# Mutating a minibinder against an Aeromicrobium flavodoxin domain

The target was a flavodoxin domain-containing protein from Aeromicrobium, and the sequence used may represent just one domain of it.

Target sequence: MRSLVVAAASRHGSTAEIADRLAADLAGTLGDPWTVTRVGLTDPRRLIEADAVVLGSAVYYGRWMRSATHALDHLREEPPDHLWIFSTGPVSDSEDENARTISADAMADLGEEDEVDEHRVFGGRLDDAQLSFVERVVVRAVGATPGDHRRWDDVDAWARQIADELQRA

The site combined a largely hydrophobic helix, carrying F133, V134, V138, V142 and the acidic E135, with loops bearing R11, H12, Y60, Y61 and L126. The binder was a helical miniprotein of 82 residues.

Starting binder sequence: SLLESLERMFSFSPNPALVAKAMILGFEAKLEMMKEAGDKSPEAKARVKKYKAIIKYLKKEVKAEAKGKPFDPDKFLKFVAQ

Structure prediction before any mutation:
């Protein structure tokens, strides 16, 4: 049996939903010898023991959440056969704008290209109807665009790419 | 919660000083709305005191950022969480 583990750090649920979708897609696509498990980040041992890992985090002021960077530090010390990582930015249909939510320092901390199989950036969700008055003022003042910028077709396509990679002889 | 809202707002832009400036605008406008509403309950008074403290902190740090001290969102969030 081979293990693929999917985990994410999420404060408001948007990134966790991407991780849930990826895990479901991968479980539906991969068969034996793979077992796909969606895990939490409170104990990183499940990630370290896995044969392959998908690890994501929401990005706040250009950085991954600490639980995700902590998990990544452990994975660097005992790398799995495959490591995919993803980040969710705040709100843009543009991949370039989402990448700008990650500072140069945070990008360096997330690993070099030869330390991970791929780093993908997805849009986040900013639901205008649930924003407080102050949040609405801030959104407008900084030029953010409310809405759900998670391109689910892109998430599903990435899951298929991961599955294809794991199934190669 | 207020703290969760403040944390989320720093995800609206990669520039935390810009977010801090925008927060000042938002909280000042919120205080004006609260004054017009006239709610004198202890709960409303506590919120006014909290928002005034946040604005004071943010204004001090934005001035310091303009003079070269980077804005530190973690320090701000710890201040609010007290």
């Amino acid at each position: 049996m081979r293990s693929l583990v999917v985990a994410a750090a999420s404060r408001h649920g948007s990134t966790a939903e991407i991780a849930d979708r990826l895990a479901a897609d991968l479980a539906g696509t991969l068969g034996d010898p793979w077992t796909v498990t969606r895990v939490g980040l409170t104990d990183p041992r499940r990630l370290i023991e896995a044969d392959a890992v998908v690890l994501g985090s929401a990005v706040y002021y250009g950085r991954w959440m600490r639980s995700a960077t902590h998990a990544l530090d452990h994975l660097r010390e005992e790398p799995p056969d495959h490591l995919w990582i993803f980040s969710t930015g705040p709100v843009s249909d543009s991949e370039d704008e989402n990448a700008r939510t990650i500072s140069a320092d945070a990008m360096a901390d997330l690993g070099e290209e030869d330390e991970v199989d791929e780093h993908r950036v997805f849009g986040g969700r900013l639901d205008d109807a649930q924003l407080s008055f102050v949040e609405r003022v801030v959104v407008r003042a900084v030029g953010a665009t409310p809405g759900d910028h998670r391109r689910w077709d892109d998430v599903d396509a990435w899951a298929r790419q991961i599955a294809d990679e794991l199934q190669r002889a | 919660s207020l703290l969760e809202s403040l944390e989320r707002m720093f995800s609206f832009s990669p520039n935390p000083a810009l977010v801090a400036k925008a927060m000042i605008l938002g909280f000042e406008a919120k205080l004006e709305m609260m004054k017009e509403a006239g709610d004198k309950s202890p709960e409303a008074k506590a919120r006014v005191k909290k928002y005034k403290a946040i604005i004071k902190y943010l204004k001090k740090e934005v001035k310091a950022e303009a003079k070269g001290k980077p804005f530190d969102p973690d320090k701000f969030l710890k201040f609010v969480a007290q």

The binder's first helix reached both the loops and the hydrophobic helix, its second lay against that helix, and its fourth met target Y61. Each mutant was made from the best design so far, the incumbent, and compared with it. All structures and binding effects here are computed estimates, which only experiments could confirm.

## D74E

Lengthening the acid at binder position 74 with D74E left the ranking about the same. In the fourth helix, aspartate had hydrogen-bonded to target Y61. Glutamate rested against that tyrosine instead, while binder E7 picked up a hydrogen bond to it. The trade seemed even, and the starting design stayed.

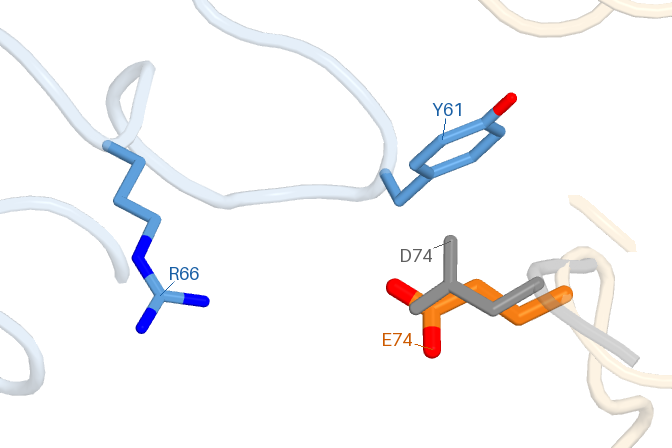
D74E beside target Y61 and R66, with the old side chain in gray, the new one in orange and target residues in blue. Throughout, dashed lines are the polar contacts of just the one model drawn; the discussion ignores those that don't recur across predictions.

## E4D

E4D, in the binder's first helix, was predicted to be harmless but no improvement, and was not kept. Glutamate had only grazed target H12, and the shorter aspartate only grazed target R11, so neither appeared to contribute much.

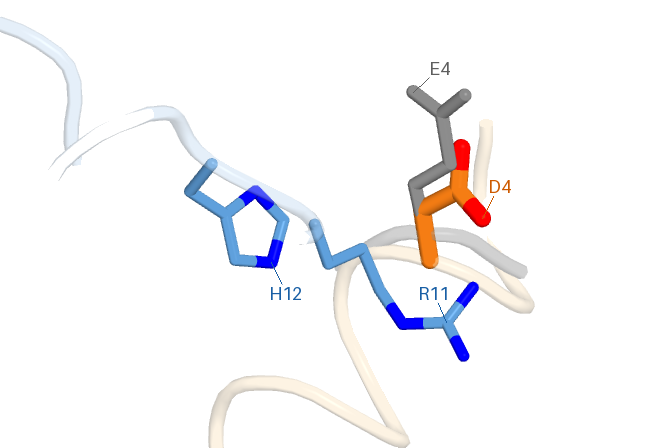
E4D near target R11 and H12.

## E4D+E7Y+D74E

The combination E4D+E7Y+D74E ranked better and became the incumbent. Binder E7 had formed a salt bridge with target R11. Now Y7 lay against target R11 and Y60, and binder D4 supplied the salt bridge. Binder E74 both touched and hydrogen-bonded to target Y61. Elsewhere, binder F10 gained a backbone-to-backbone hydrogen bond with Y61, and binder S5 settled against target E135.

Moving the charge pairing to position 4 may have let position 7 add aromatic packing at little cost, though this mutant alone could not apportion the credit.

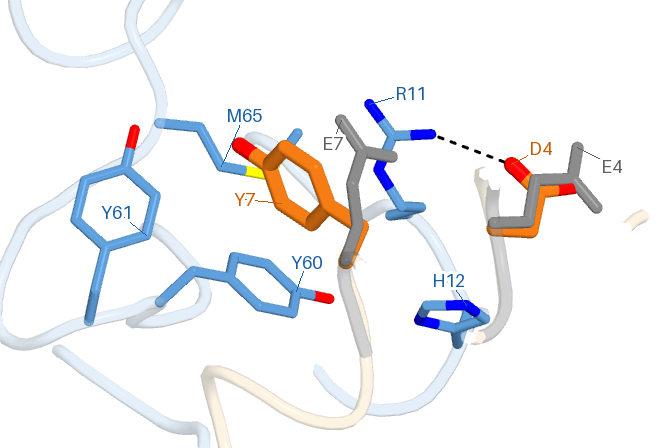
E7Y and E4D with target R11, H12, Y60 and Y61.

## K30Q

With K30Q, the design ranked about level with the incumbent, which stayed. From the second helix, glutamine leaned on target F133 and V134 just as lysine had, although binder S5 lost its packing against target E135. The side chain's carbon stem probably mattered more here than its charge.

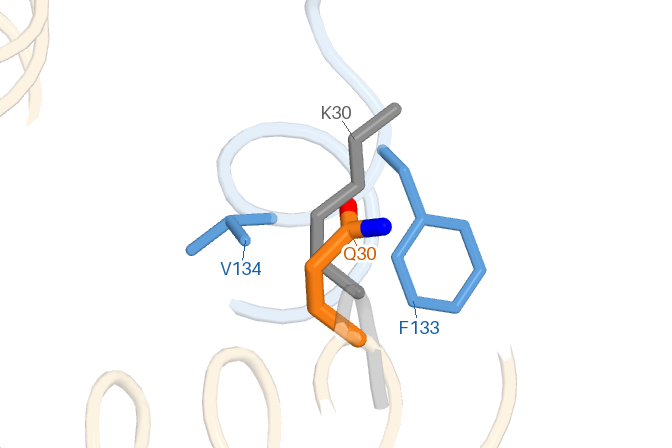
K30Q next to target F133 and V134.

## F12S

F12S was computed to be highly unfavorable. The first-helix phenylalanine had nestled among target L126, V138 and V139, and the serine mutant could not be placed reliably on the target. A small polar group presumably could not replace a large ring in this hydrophobic pocket.

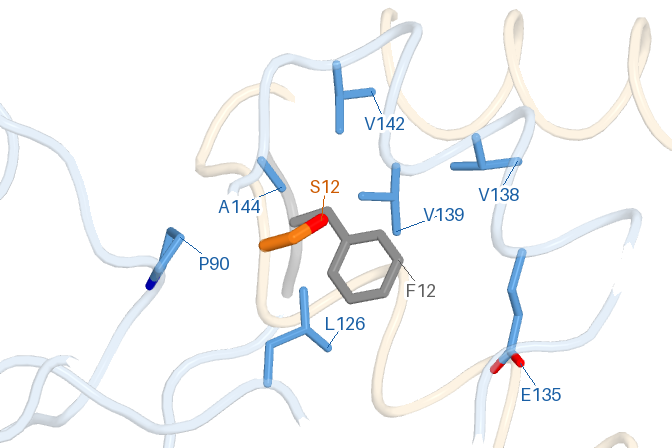
F12S among target L126, E135, V138 and V139.

## D4E+F12N+A29L

The D4E+F12N+A29L mutant was expected to be a far weaker binder. It altered the acid paired with target R11, the ring in the hydrophobic pocket and a second-helix alanine touching target F133. No dependable binding arrangement emerged. Given F12S, losing the phenylalanine was a plausible cause, but the other mutations could also have contributed.

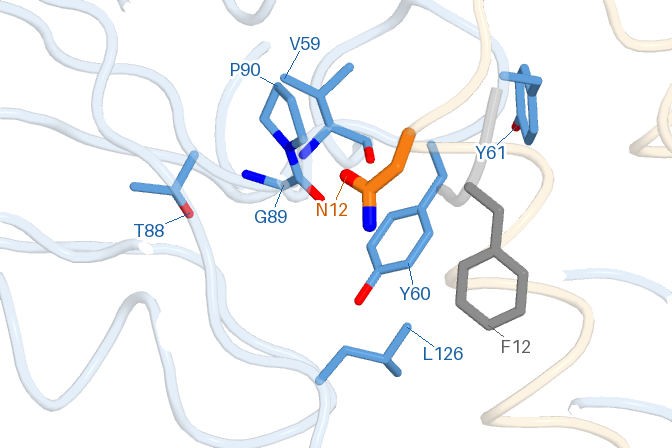
F12N, with the mutant laid onto the earlier design's pose, near target V59, Y60, Y61, P90 and L126.

## S5W

S5W ranked far worse. The small first-helix serine had sat against target E135 and hydrogen-bonded to it, whereas the tryptophan mutant had no convincing bound position. The bulky indole may have both removed that bond and crowded the interface.

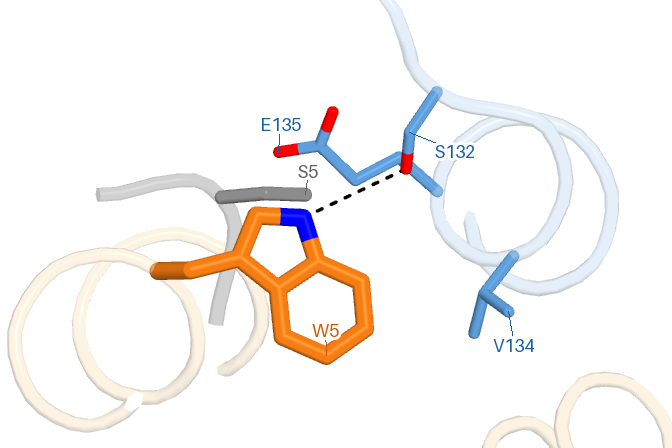
S5W alongside target S132, V134 and E135.

## S5F

At the same position, S5F was predicted to be harmful. Phenylalanine did find room against target S132, V134 and E135, but its ring could not make the hydrogen bond to E135. Together, the aromatic replacements suggested that a small polar partner suited this carboxylate better than added hydrophobic surface.

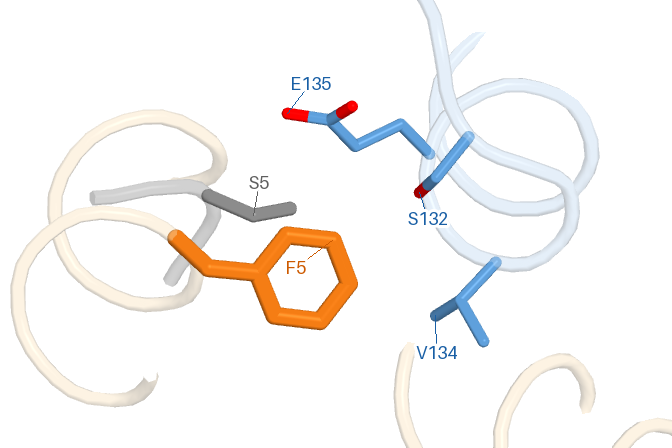
S5F alongside target S132, V134 and E135.

## R8K

R8K made no appreciable difference to the ranking and was not adopted. Like the first-helix arginine, lysine touched target H12 and formed a salt bridge with target E135. It also packed against E135, while binder S5 stopped doing so. Either long, positive side chain seemed able to serve.

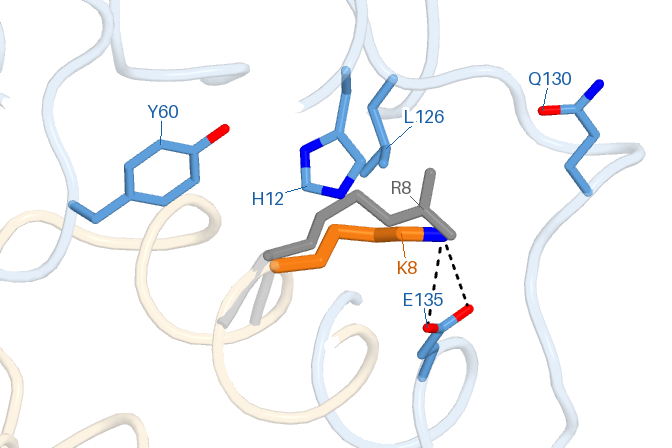
R8K with target H12, Y60, L126 and E135.

## A22Y

In the second helix, A22Y was predicted to be helpful, and it was carried forward. Alanine had reached only target V138, while tyrosine extended to A141 and V142 as well. Covering more of this hydrophobic helix probably explained the gain. Meanwhile, binder D4 gained a backbone hydrogen bond with target H12, binder R8 reached target L126, and binder K30 slipped off target V134.

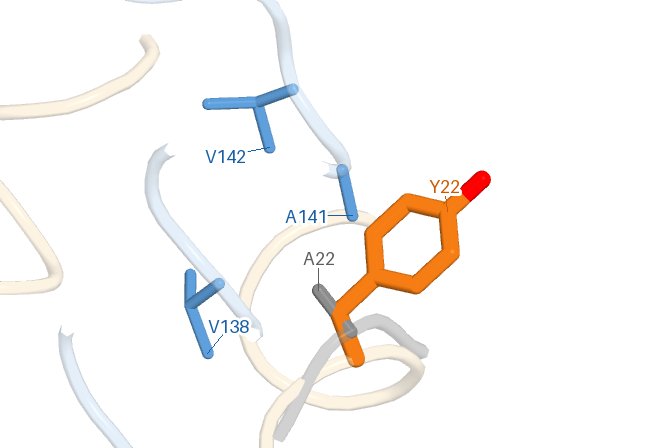
A22Y against target V138, A141 and V142.

## Y7E

Restoring the original glutamate with Y7E ranked far worse. Position 7 regained its salt bridge with target R11 but gave up the ring's packing against R11 and Y60. Binder D4 lost its bonds to target R11 and H12, and binder R8 also parted from H12.

This reversal isolated the tyrosine's value in the incumbent. A likely reading is that the ring complemented D4, whereas another acid competed with it for the same arginine.

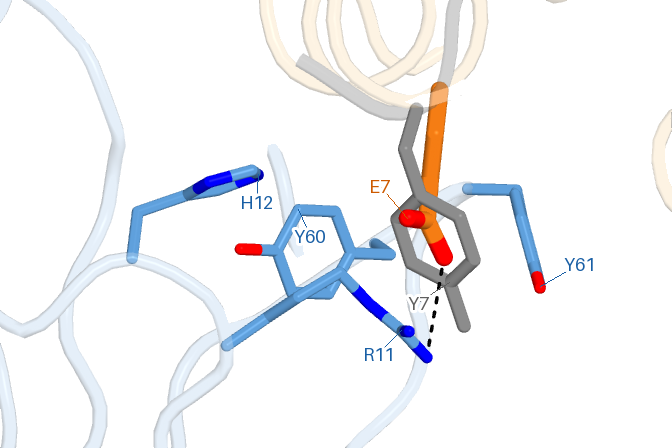
Y7E near target R11, H12, Y60 and Y61.

## G26A

G26A was computed to be favorable and joined the incumbent. The second-helix glycine had merely skimmed target F133, V134 and V137, while alanine's methyl group made proper contact with both valines. It plausibly filled a small gap, and alanine also tends to stabilize helices relative to glycine. In the binder's loop, P14 gained contact with target R100 as S13 left target V142.

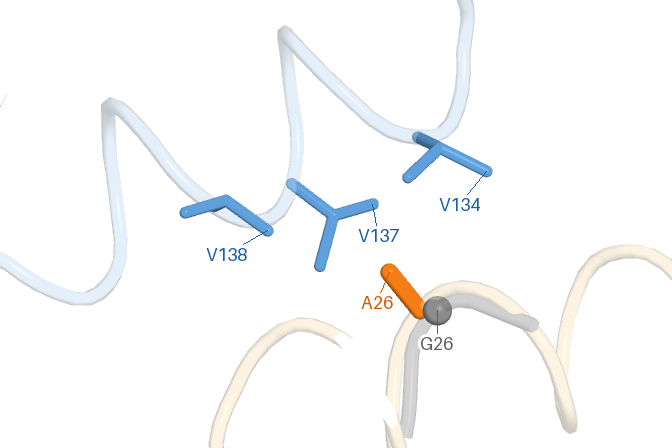
G26A facing target V134, V137 and V138.

## R8F

A much weaker binder was expected from R8F. Arginine had lain against target H12 and L126 and paired with target E135, and with phenylalanine the binder's placement became uncertain. Since lysine had been tolerated earlier, the lost positive charge was a likely cause, though the rigid ring may also have fitted poorly.

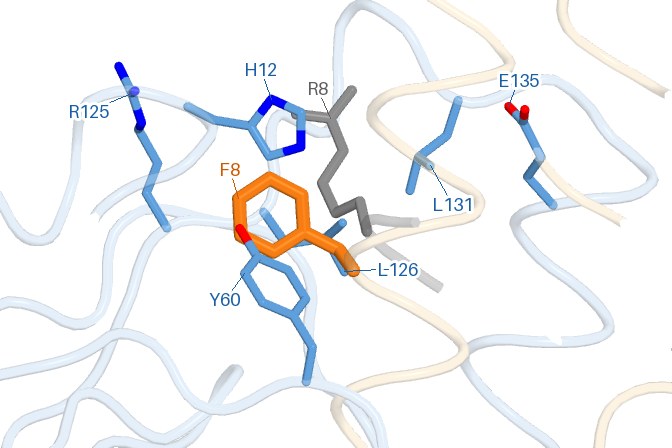
R8F among target H12, Y60, L126 and E135.

## P14Q

P14Q, in the loop between the binder's first two helices, was predicted to be very harmful. Proline had rested on target R100, T101 and S103. Glutamine instead touched target P90 and hydrogen-bonded to the backbone of target G62.

Binder Y7, F12 and S13 gained contacts, but binder D4 lost its bond to target H12 and binder S11 left P90. Proline's rigidity may have held the loop in a shape that the new contacts could not make up for.

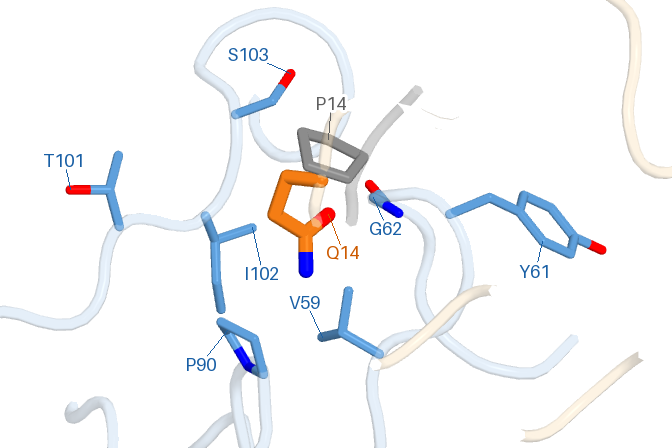
P14Q with target G62, P90, T101 and S103.

## D4Q

Removing the charge at position 4 with D4Q ranked worse. Glutamine kept the backbone hydrogen bond with target H12 but could not form aspartate's salt bridge with target R11, which suggested that the charge pair was useful.

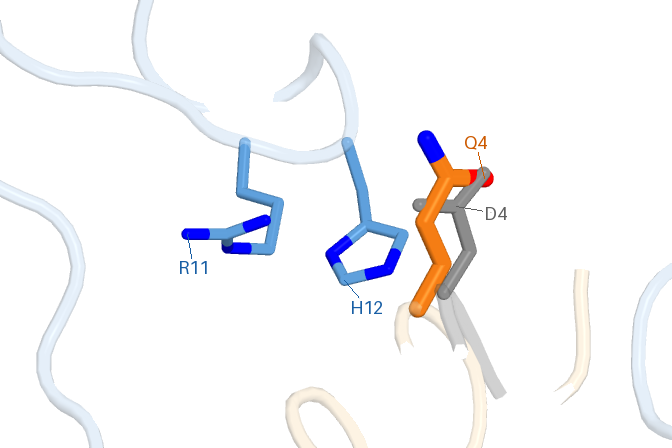
D4Q beside target R11 and H12.

## R8F+S13H+M33E

R8F+S13H+M33E was computed to be strongly unfavorable, and it yielded no trustworthy complex. Binder R8 had paired with target E135, the loop residue S13 had brushed target Y61, G62 and T101, and second-helix M33 had covered target F133. R8F alone had already ranked far worse, so little could be inferred about its companions.

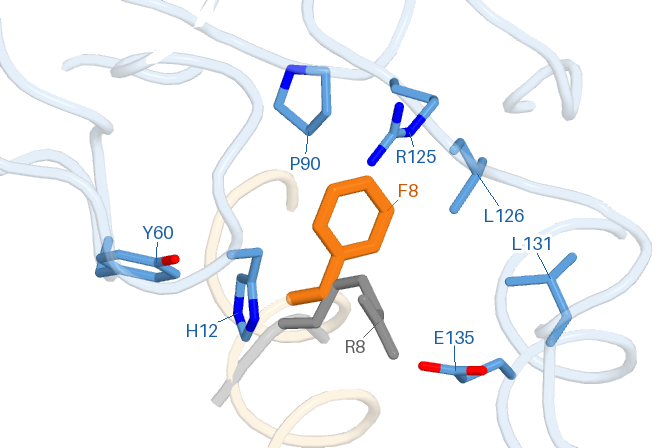
R8F from the combined mutant, near target H12, Y60, L126 and E135.

## E65Y

In the binder's third helix, E65Y ranked far worse. Neither side chain made consistent contact with the target. Even so, binder S11 lost touch with target P90, binder Y22 left target V142, and binder E74 lost its hydrogen bond to target Y61. An indirect effect on the binder's fold was possible, but local contacts did not explain the result.

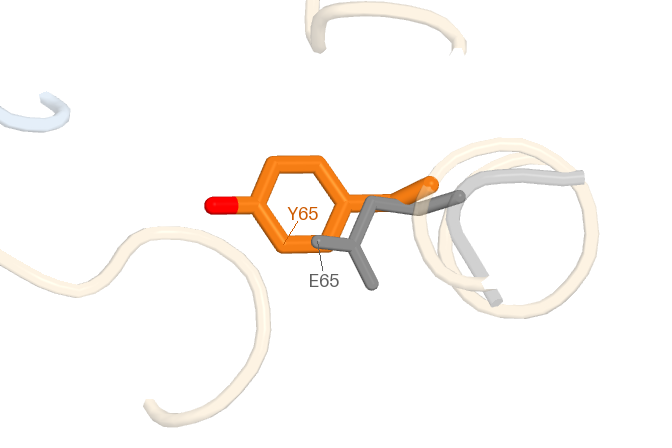
E65Y, with the old binder laid onto the new pose and no target residue close enough to draw.

## E74D

Returning to aspartate with E74D was predicted to be very harmful. The shorter acid kept the hydrogen bond to target Y61 and a salt bridge with target R66, but no longer packed against Y61. Binder D4 also lost its bond to target H12, while binder S13 regained target V142.

Glutamate's extra methylene may have improved the fit. Because D74E had been neutral in the starting design, however, its value apparently depended on the surrounding mutations.

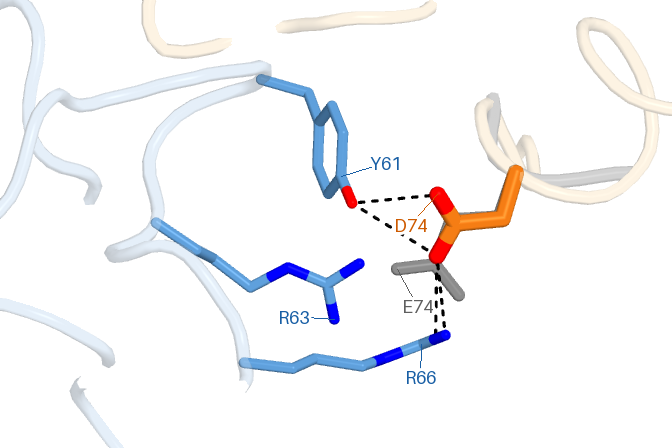
E74D next to target Y61, R63 and R66.

## The resulting design

The best design was the incumbent established by G26A. It carried E4D+E7Y+A22Y+G26A+D74E, ranked far better than the start and had a confidently predicted interface.

Final binder sequence: SLLDSLYRMFSFSPNPALVAKYMILAFEAKLEMMKEAGDKSPEAKARVKKYKAIIKYLKKEVKAEAKGKPFDPEKFLKFVAQ

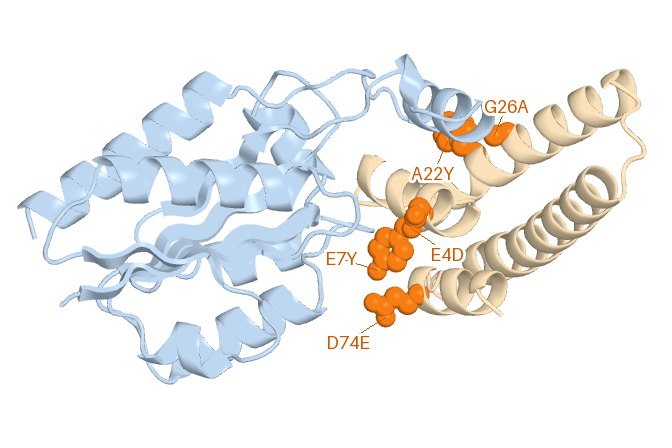
The whole final complex, with the target in pale blue, the binder in pale orange and side chains that differ from the start as orange spheres.

## What this target wants from a binder

At the core of the site, the predictions favored a large hydrophobic side chain at binder position 12, where phenylalanine met target L126, V138 and V139. Nearby, target E135 was best served by a small hydrogen-bonding serine at binder position 5 and a positive arginine or lysine at position 8.

Along the target's hydrophobic helix, they favored fuller coverage, with tyrosine at binder position 22 and alanine at 26, while position 30 accepted lysine or glutamine. Around the target's loops, they favored binder D4 paired with target R11, binder Y7 against target R11 and Y60, and, in that setting, binder E74 reaching target Y61 and R66. Proline was preferred to glutamine at binder position 14.

The binder changes to avoid, by these predictions, were a small polar residue at 12, aromatic bulk at 5 or 8, a neutral amide at 4, and a return to the original acids at 7 or 74 once the other mutations were in place. Tyrosine at 65 was also strongly disfavored, even though it lay outside the interface.